# Side-chain requirements of a nanobody interface on a putative dehydratase

The starting design was a nanobody (VHH) modelled against a putative pterin-4-alpha-carbinolamine dehydratase, with its CDRs and one framework face lying across two target helices and neighbouring loops.

Target sequence: MMAEREPTCSDAEVEAALAALPGWYLQDGWIRRVFTTDGWPTTLMLVNAIGYVAEAAYHHPDLSVTWGRVIVKLRTHSAGGLTPKDFELARRLEEVVLWRPAGPGLTGTPNAFVRGGDPR

Starting nanobody: QVQLQESGGGLVQPGGSLRLSCAASGSITSDSTGGWYRQAPGKQREPVAISFGGGLIGYAEPVKGRFTISRDNAQNKVYLQMNSLKPEDTAVYYCWLRPDPDAPVSWGQGTQVTVSS

Computed backbone of the complex, before any changes:
């Protein structure tokens, strides 16, 4: 018997993992996240930041990119569905992309920059 | 097939704490995924917390910062520590376990948690 591809998450696992990732949603077998930006230069910076994290993790999303918007789409192609890797990368992207300084030292950007967007 | 038994539920005042325990009849290993769901009266069952085999842990938004999932693989147990309990946490809490990636999910019978003054 030939080993099957990596097992996918059950419905219960997917539902539970998404409950931990507000803003991420399931559509057509992919988990997805919309990020909005204040314009094309920020959008390109965001795409590069996502690309950097994805390459470091060696797990890569599909991206839909428009002037002020990036939709991140994740699944594990080799498994034919969703695996824990998809949720792990999703959480890391949230941490990196939406990180903002909280203390008195770094003051953060005055620009709208990158924000979480509406699903779809 | 793994059998699961929850315990630790009960009546508690708002702001109180409870620790739920889930005993599994079979081995829990580093490949096992476990979690907790809950069902309030008249509502659909909803996820509470998940502990993936690789160590990824997730919490539903309403319980983040208040609930902690943990497990003791040597004792074949999964736990849910519930702090700062609110009346809206009142529900039957179900443990679930997928012992390995090729196994089906198993569910416990549930334990009642009631948060009321």
């Amino acid at each position: 018997m030939m080993a099957e591809r990596e097992p996918t998450c059950s419905d219960a696992e997917v539902e539970a993992a998404l409950a931990a990732l507000p803003g991420w949603y399931l559509q057509d077998g992919w988990i997805r996240r919309v990020f909005t930006t204040d314009g094309w230069p920020t959008t390109l910076m965001l795409v590069n930041a996502i690309g950097y994290v994805a390459e470091a993790a060696y797990h890569h999303p599909d991206l839909s990119v428009t002037w002020g918007r990036v939709i991140v789409k994740l699944r594990t192609h080799s498994a034919g569905g969703l695996t824990p890797k998809d949720f792990e990368l999703a959480r890391r992207l949230e941490e990196v992309v939406l990180w903002r300084p909280a203390g008195p030292g770094l003051t953060g950007t005055p620009n709208a920059f990158v924000r979480g967007g509406d699903p779809r | 097939q793994v059998q699961l038994q929850e315990s630790g539920g009960g009546l508690v005042q708002p702001g109180g704490s409870l620790r739920l325990s889930c005993a599994a009849s079979g081995s829990i290993t580093s490949d096992s995924t476990g979690g907790w769901y809950r069902q309030a009266p008249g509502k659909q069952r909803e996820p509470v917390a998940i502990s993936f085999g690789g160590g990824l842990i997730g919490y539903a938004e309403p319980v983040k910062g208040r609930f902690t999932i943990s497990r003791d693989n040597a004792q074949n147990k999964v736990y849910l520590q519930m702090n700062s309990l609110k009346p809206e946490d009142t529900a039957v809490y179900y443990c679930w376990l997928r012992p390995d990636p090729d196994a089906p999910v198993s569910w416990g019978q549930g334990t009642q948690v009631t948060v009321s003054s």

All structures and binding outcomes described here were computed, not measured. Numbering is sequential along each chain and follows no antibody scheme.

Target Glu13 sat among binder Thr33, Ile50, Phe52, Trp96 and Arg98, while the binder's framework residues Tyr37 and Pro47 met the same helix around target Glu15. In CDR2, Leu56 rested against target Phe87 and Glu88 on the other helix, and the backbone of binder Ile57 hydrogen-bonded to target Arg91.

## 1. p.Gly34Val

The CDR1 edit p.Gly34Val was predicted to boost binding, and the variant became the current lead. Neither residue contacted the target steadily, although binder Arg98 now lay against target Ser10. Valine may have acted indirectly by restraining the backbone.

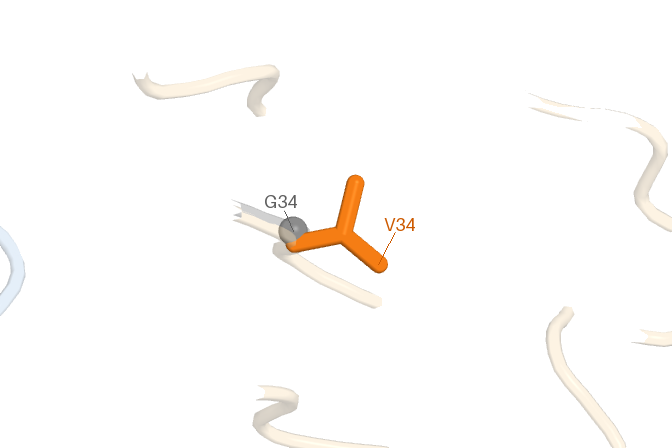
The p.Gly34Val site, with old side chains gray and new ones orange here and below; target residues, otherwise blue, are too distant to appear. Dashes in these pictures mark polar contacts in a single prediction; some don't hold up in repeat predictions, and the text doesn't count them.

## 2. p.Val105His

In CDR3, p.Val105His brought a large predicted loss. Valine had only grazed target Ser10 and Ala12, whereas histidine pressed against Ala12. Its rigid ring may have fitted this edge poorly, but the contacts did not explain so large an effect.

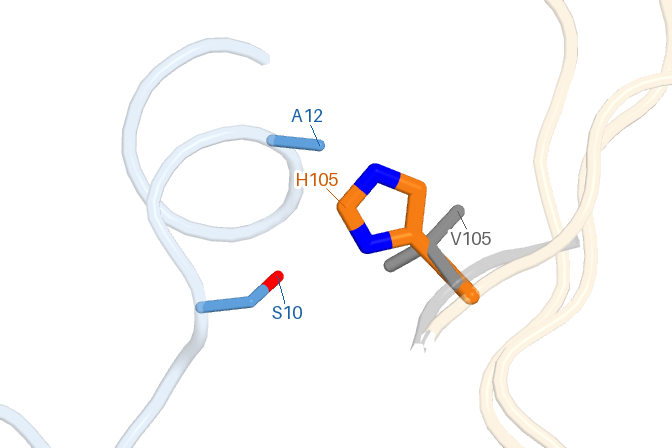
The edit p.Val105His beside target Ser10 and Ala12.

## 3. p.Gly58Trp

With p.Gly58Trp in CDR2, predicted affinity was far lower. Glycine had lain just within reach of target Ala20 and Arg91, and the variant could not be placed reliably. The indole was probably too large for the space between the chains.

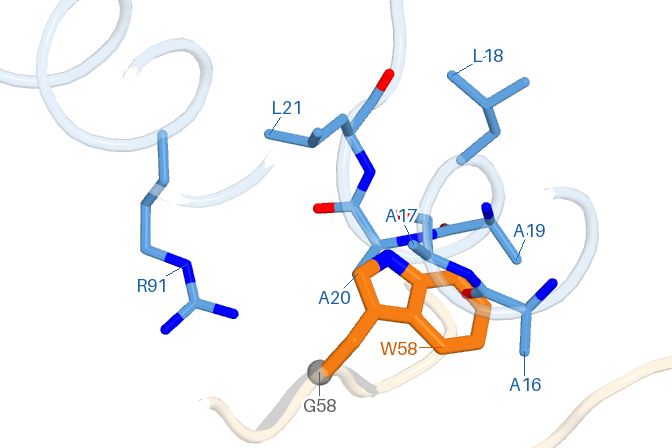
The p.Gly58Trp variant overlaid on the earlier pose, near target Ala17, Ala20 and Arg91.

## 4. p.Phe52Ser, p.Leu56Tyr and p.Gly58Tyr

Together, p.Phe52Ser, p.Leu56Tyr and p.Gly58Tyr were predicted to diminish binding sharply. Binder Phe52 had covered target Cys9, Glu13, Ala17 and Pro84, and binder Leu56 had met target Pro84, Phe87 and Glu88. No dependable binding mode remained. Lost hydrophobic cover or crowding by either tyrosine could have been responsible.

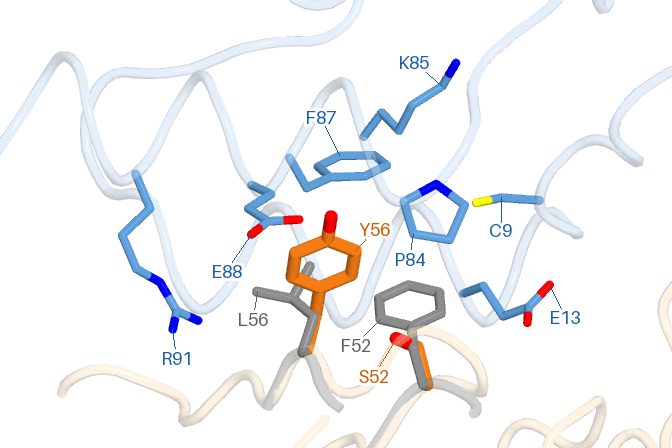
The edits p.Phe52Ser and p.Leu56Tyr overlaid on the earlier pose, with target Cys9, Pro84, Phe87 and Glu88.

## 5. p.Gly58Leu

The p.Gly58Leu variant was predicted to bind more tightly and became the current lead. Where glycine had scarcely reached the target, leucine nestled against target Ala17, Ala20 and Arg91, plausibly filling a hollow lined by alanine methyl groups and arginine's aliphatic stem. Nearby, binder Ala60 and Lys64 gained contact with target Ala19 and Ala20, respectively, and binder Glu61 formed a main-chain hydrogen bond with target Ala19.

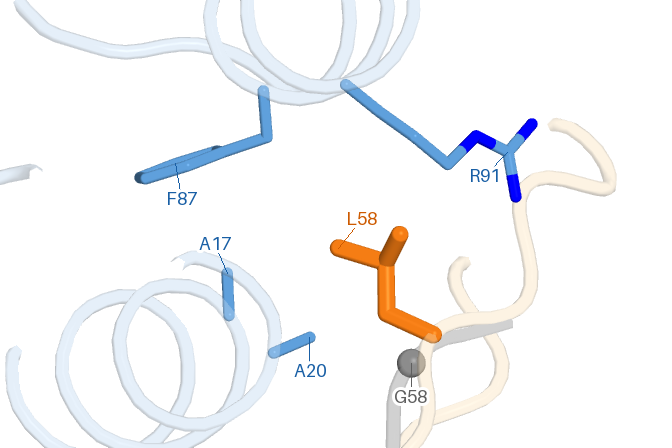
The edit p.Gly58Leu among target Ala17, Ala20, Phe87 and Arg91.

## 6. p.Trp96Lys

A large predicted loss followed p.Trp96Lys in CDR3. Tryptophan had lain against target Glu13, and the lysine variant had no trustworthy placement. A complementary charge was apparently no substitute for the broad ring.

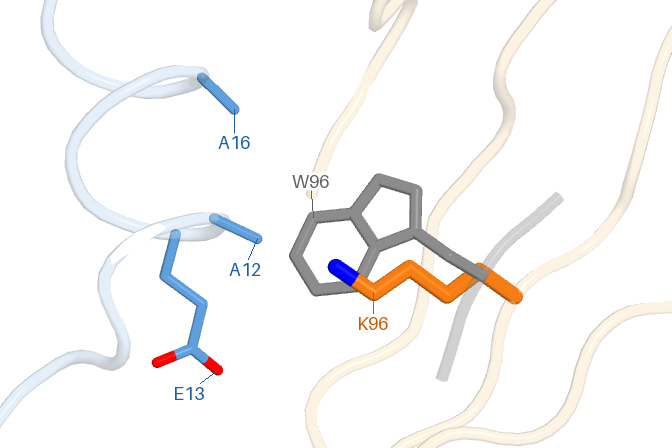
The edit p.Trp96Lys with target Ala12, Glu13 and Ala16.

## 7. p.Ile50Lys

The CDR2 edit p.Ile50Lys was predicted to diminish binding severely. Isoleucine had sat against target Glu13 and Ala16, whereas the variant's position was uncertain. Burying a charge against this helix probably cost more than the nearby glutamate could repay.

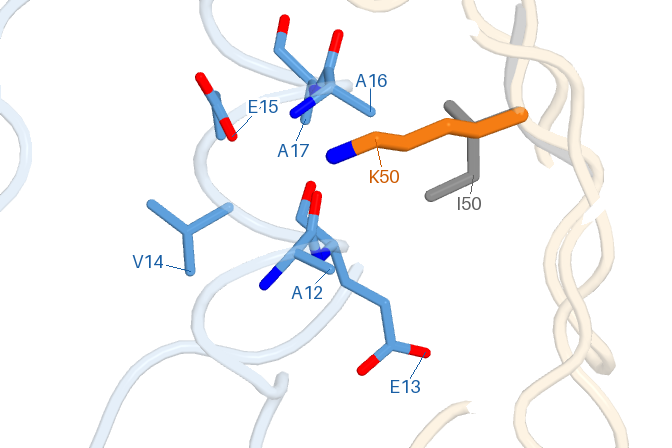
The p.Ile50Lys variant superimposed on the earlier pose, near target Glu13 and Ala16.

## 8. p.Tyr59Phe

Predicted affinity was essentially unchanged by p.Tyr59Phe, and the current lead kept tyrosine. Both rings merely brushed target Ala19 and Ala20, suggesting that this CDR2 hydroxyl contributed little.

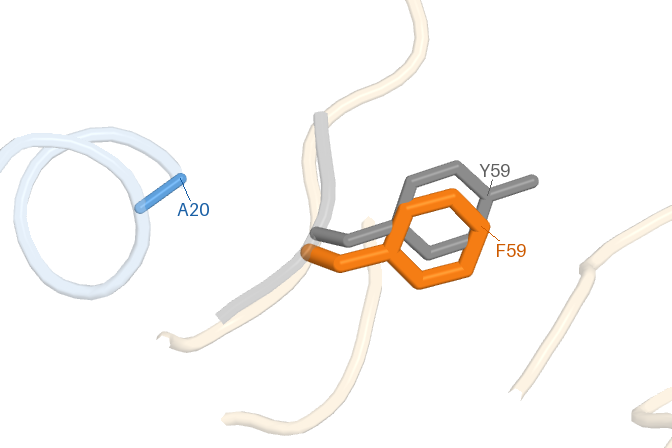
The edit p.Tyr59Phe beside target Ala20.

## 9. p.Asp31Ser, p.Thr33Asn and p.Val105Ile

This round combined p.Asp31Ser, p.Thr33Asn and p.Val105Ile for a predicted gain, and all three entered the current lead. In CDR1, Ser31, like aspartate, made no lasting contact, while Asn33 preserved threonine's hydrogen bond and packing with target Glu13. Binder Ile105 remained marginal to target Ser10 and Ala12. Elsewhere, binder Phe52 lost contact with target Ala17, as did binder Arg98 with target Ser10. The contacts did not explain the gain, and no single edit could be credited.

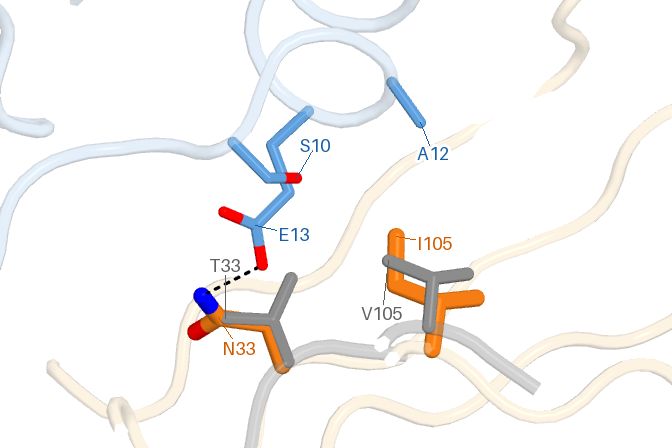
The edits p.Thr33Asn and p.Val105Ile with target Ser10, Ala12 and Glu13.

## 10. p.Arg98Glu

The CDR3 charge reversal p.Arg98Glu gave a variant predicted to bind far worse. Arginine had formed a salt bridge with target Glu13 and a hydrogen bond to the backbone of target Thr8. Glutamate could supply neither and probably repelled Glu13; no reliable complex emerged.

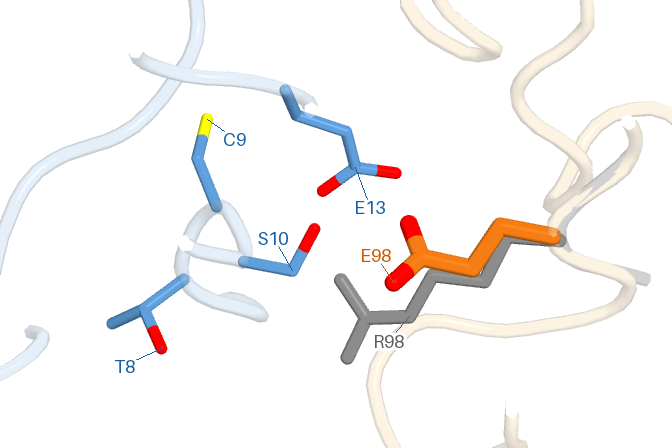
The p.Arg98Glu variant overlaid on the earlier pose, near target Thr8 and Glu13.

## 11. p.Ile105Gln

The edit p.Ile105Gln left predicted binding about level and was not retained. Glutamine turned a glancing contact with target Ser10 into a hydrogen bond, and binder Arg98 touched that serine again. At an edge, such a bond may simply replace one with water.

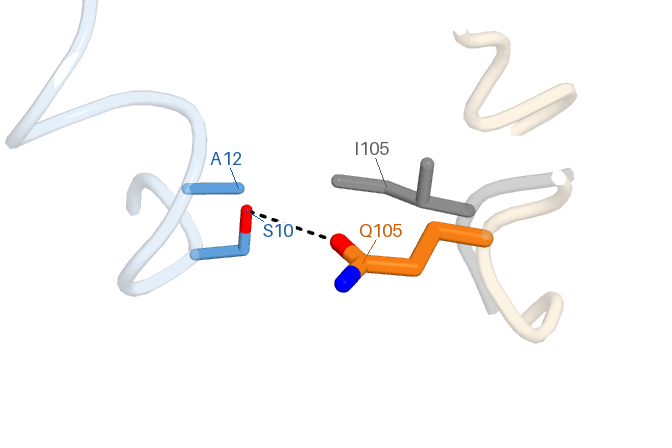
The edit p.Ile105Gln beside target Ser10 and Ala12.

## 12. p.Leu58Gly

After the reversion p.Leu58Gly, the nanobody was predicted to bind much more weakly. Close packing against target Ala17, Ala20 and Arg91 dwindled to faint contact with the latter two, and binder Ala60 parted from target Ala19. Binder Phe52 regained target Ala17, evidently without compensating. This supported a space-filling role for leucine.

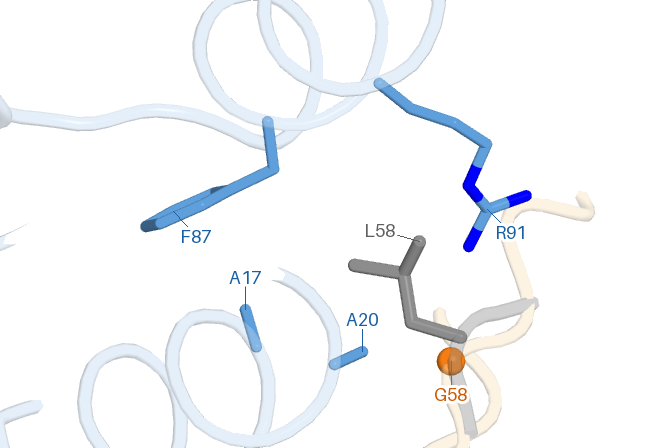
The edit p.Leu58Gly among target Ala17, Ala20, Phe87 and Arg91.

## 13. p.Val34Ala, p.Leu58Tyr and p.Ile105Val

Predicted affinity was far lower with p.Val34Ala, p.Leu58Tyr and p.Ile105Val, and the variant's placement was unreliable. Of the replaced residues, only Leu58 had engaged the target closely. Crowding by tyrosine would agree with round 3, although the other edits could not be excluded.

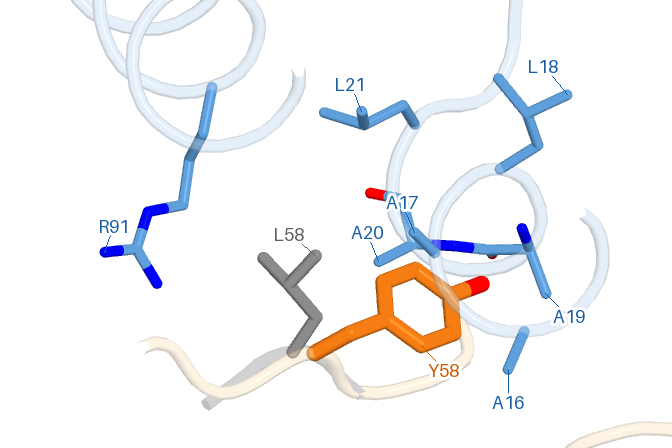
The edit p.Leu58Tyr superimposed on the earlier pose, near target Ala17, Ala20 and Arg91.

## 14. p.Leu56Phe

In CDR2, p.Leu56Phe produced a large predicted loss. Phenylalanine kept contact with target Phe87 and Glu88 but exchanged target Pro84 for Arg91. Since both side chains are hydrophobic, leucine's branched shape probably suited this surface better than a flat ring.

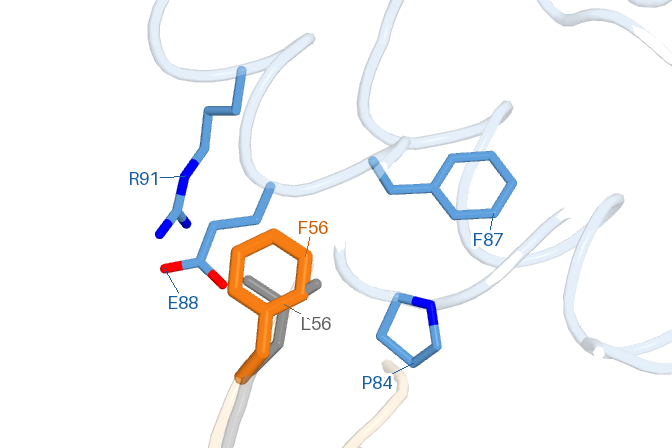
The edit p.Leu56Phe with target Pro84, Phe87, Glu88 and Arg91.

## 15. p.Phe52Tyr, p.Leu56Val and p.Ile105Leu

The variant carrying p.Phe52Tyr, p.Leu56Val and p.Ile105Leu was predicted to bind much worse, and it sat differently. Both CDR2 positions left target Pro84: Tyr52 met target Leu18, Tyr25 and Leu26, while Val56 met target Asp11, Glu15 and Leu26. Binder Leu105 reached target Pro119. These contacts probably reflected loss of the original fit, which could not be traced to one edit.

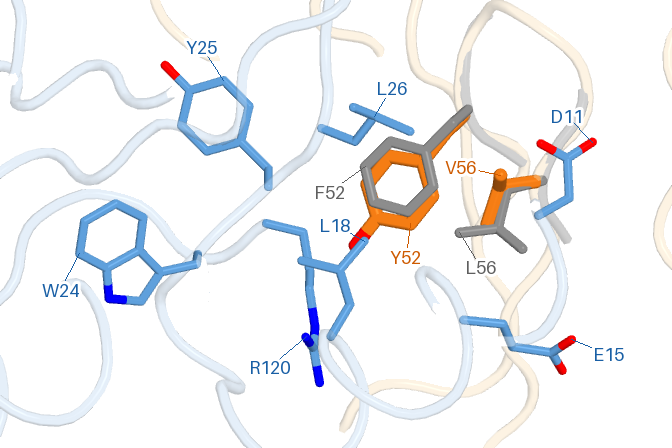
The edits p.Phe52Tyr and p.Leu56Val, with the old binder overlaid on the new pose near target Glu15, Leu18, Tyr25 and Leu26.

## 16. p.Arg98Gly

The edit p.Arg98Gly was predicted to diminish binding greatly. Arginine's links to target Thr8 and Glu13 vanished, and glycine made no persistent contact. Charge repulsion was therefore not needed for a large loss here.

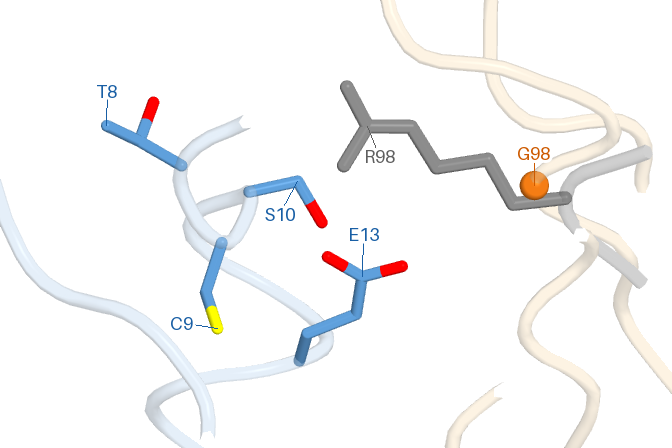
The edit p.Arg98Gly near target Thr8, Ser10 and Glu13.

## 17. p.Arg98Thr

With p.Arg98Thr, predicted affinity was lower. Threonine hydrogen-bonded to target Glu13 but lacked arginine's salt bridge and its bond to target Thr8. The remaining polar contact may explain why the loss was milder than with glycine or glutamate.

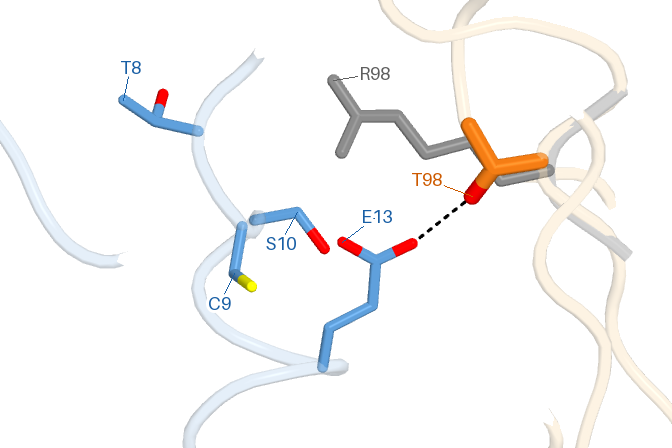
The edit p.Arg98Thr near target Thr8, Ser10 and Glu13.

## 18. p.Trp96Arg

The edit p.Trp96Arg caused a large predicted loss. Arginine kept contact with target Glu13, reached target Ala12 and hydrogen-bonded to target Ser10, while binder Phe52 regained target Ala17. However, binder Tyr37 lost its hydrogen bond and packing with target Glu15. Together with round 6, this suggested that the indole supported the surrounding interface as flexible cations could not.

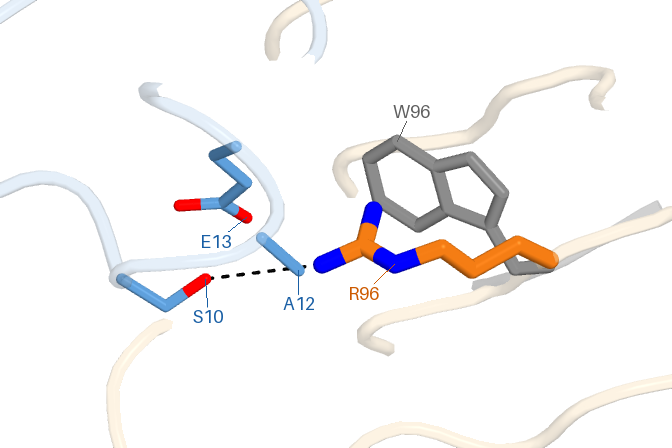
The edit p.Trp96Arg with target Ser10, Ala12 and Glu13.

## The best design and what the target favored

The best design arose in round 9. It carried p.Asp31Ser, p.Thr33Asn, p.Gly34Val, p.Gly58Leu and p.Val105Ile, and was predicted to bind far better than the start, through a confidently modelled interface.

Final nanobody: QVQLQESGGGLVQPGGSLRLSCAASGSITSSSNVGWYRQAPGKQREPVAISFGGGLILYAEPVKGRFTISRDNAQNKVYLQMNSLKPEDTAVYYCWLRPDPDAPISWGQGTQVTVSS

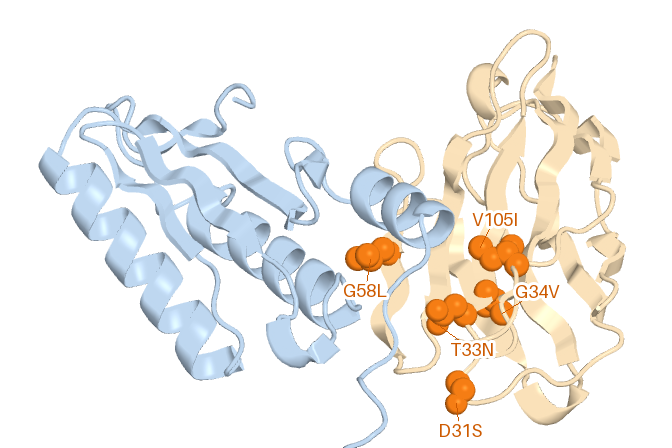
The final complex, with the target pale blue, the binder pale orange and side chains differing from the start as orange spheres.

Around target Glu13, the predictions favored a long cation at binder position 98, tryptophan at 96 and hydrophobic isoleucine at 50, accompanied by a hydrogen-bonding residue at 33. Toward the second helix, they favored leucine at both 56 and 58. Binder Phe52 covered target Cys9 and Pro84 but was never edited alone. Valine was preferred to glycine at binder position 34 despite lacking steady contact, while 59 tolerated phenylalanine and 105 glutamine.

The predictions disfavored replacing binder Arg98, placing cations at 50 or 96, leaving 58 without a side chain, and introducing aromatic rings at 56, 58 or 105. Added contacts alone did not ensure a predicted gain; side chains apparently had to match the size and shape of the space available.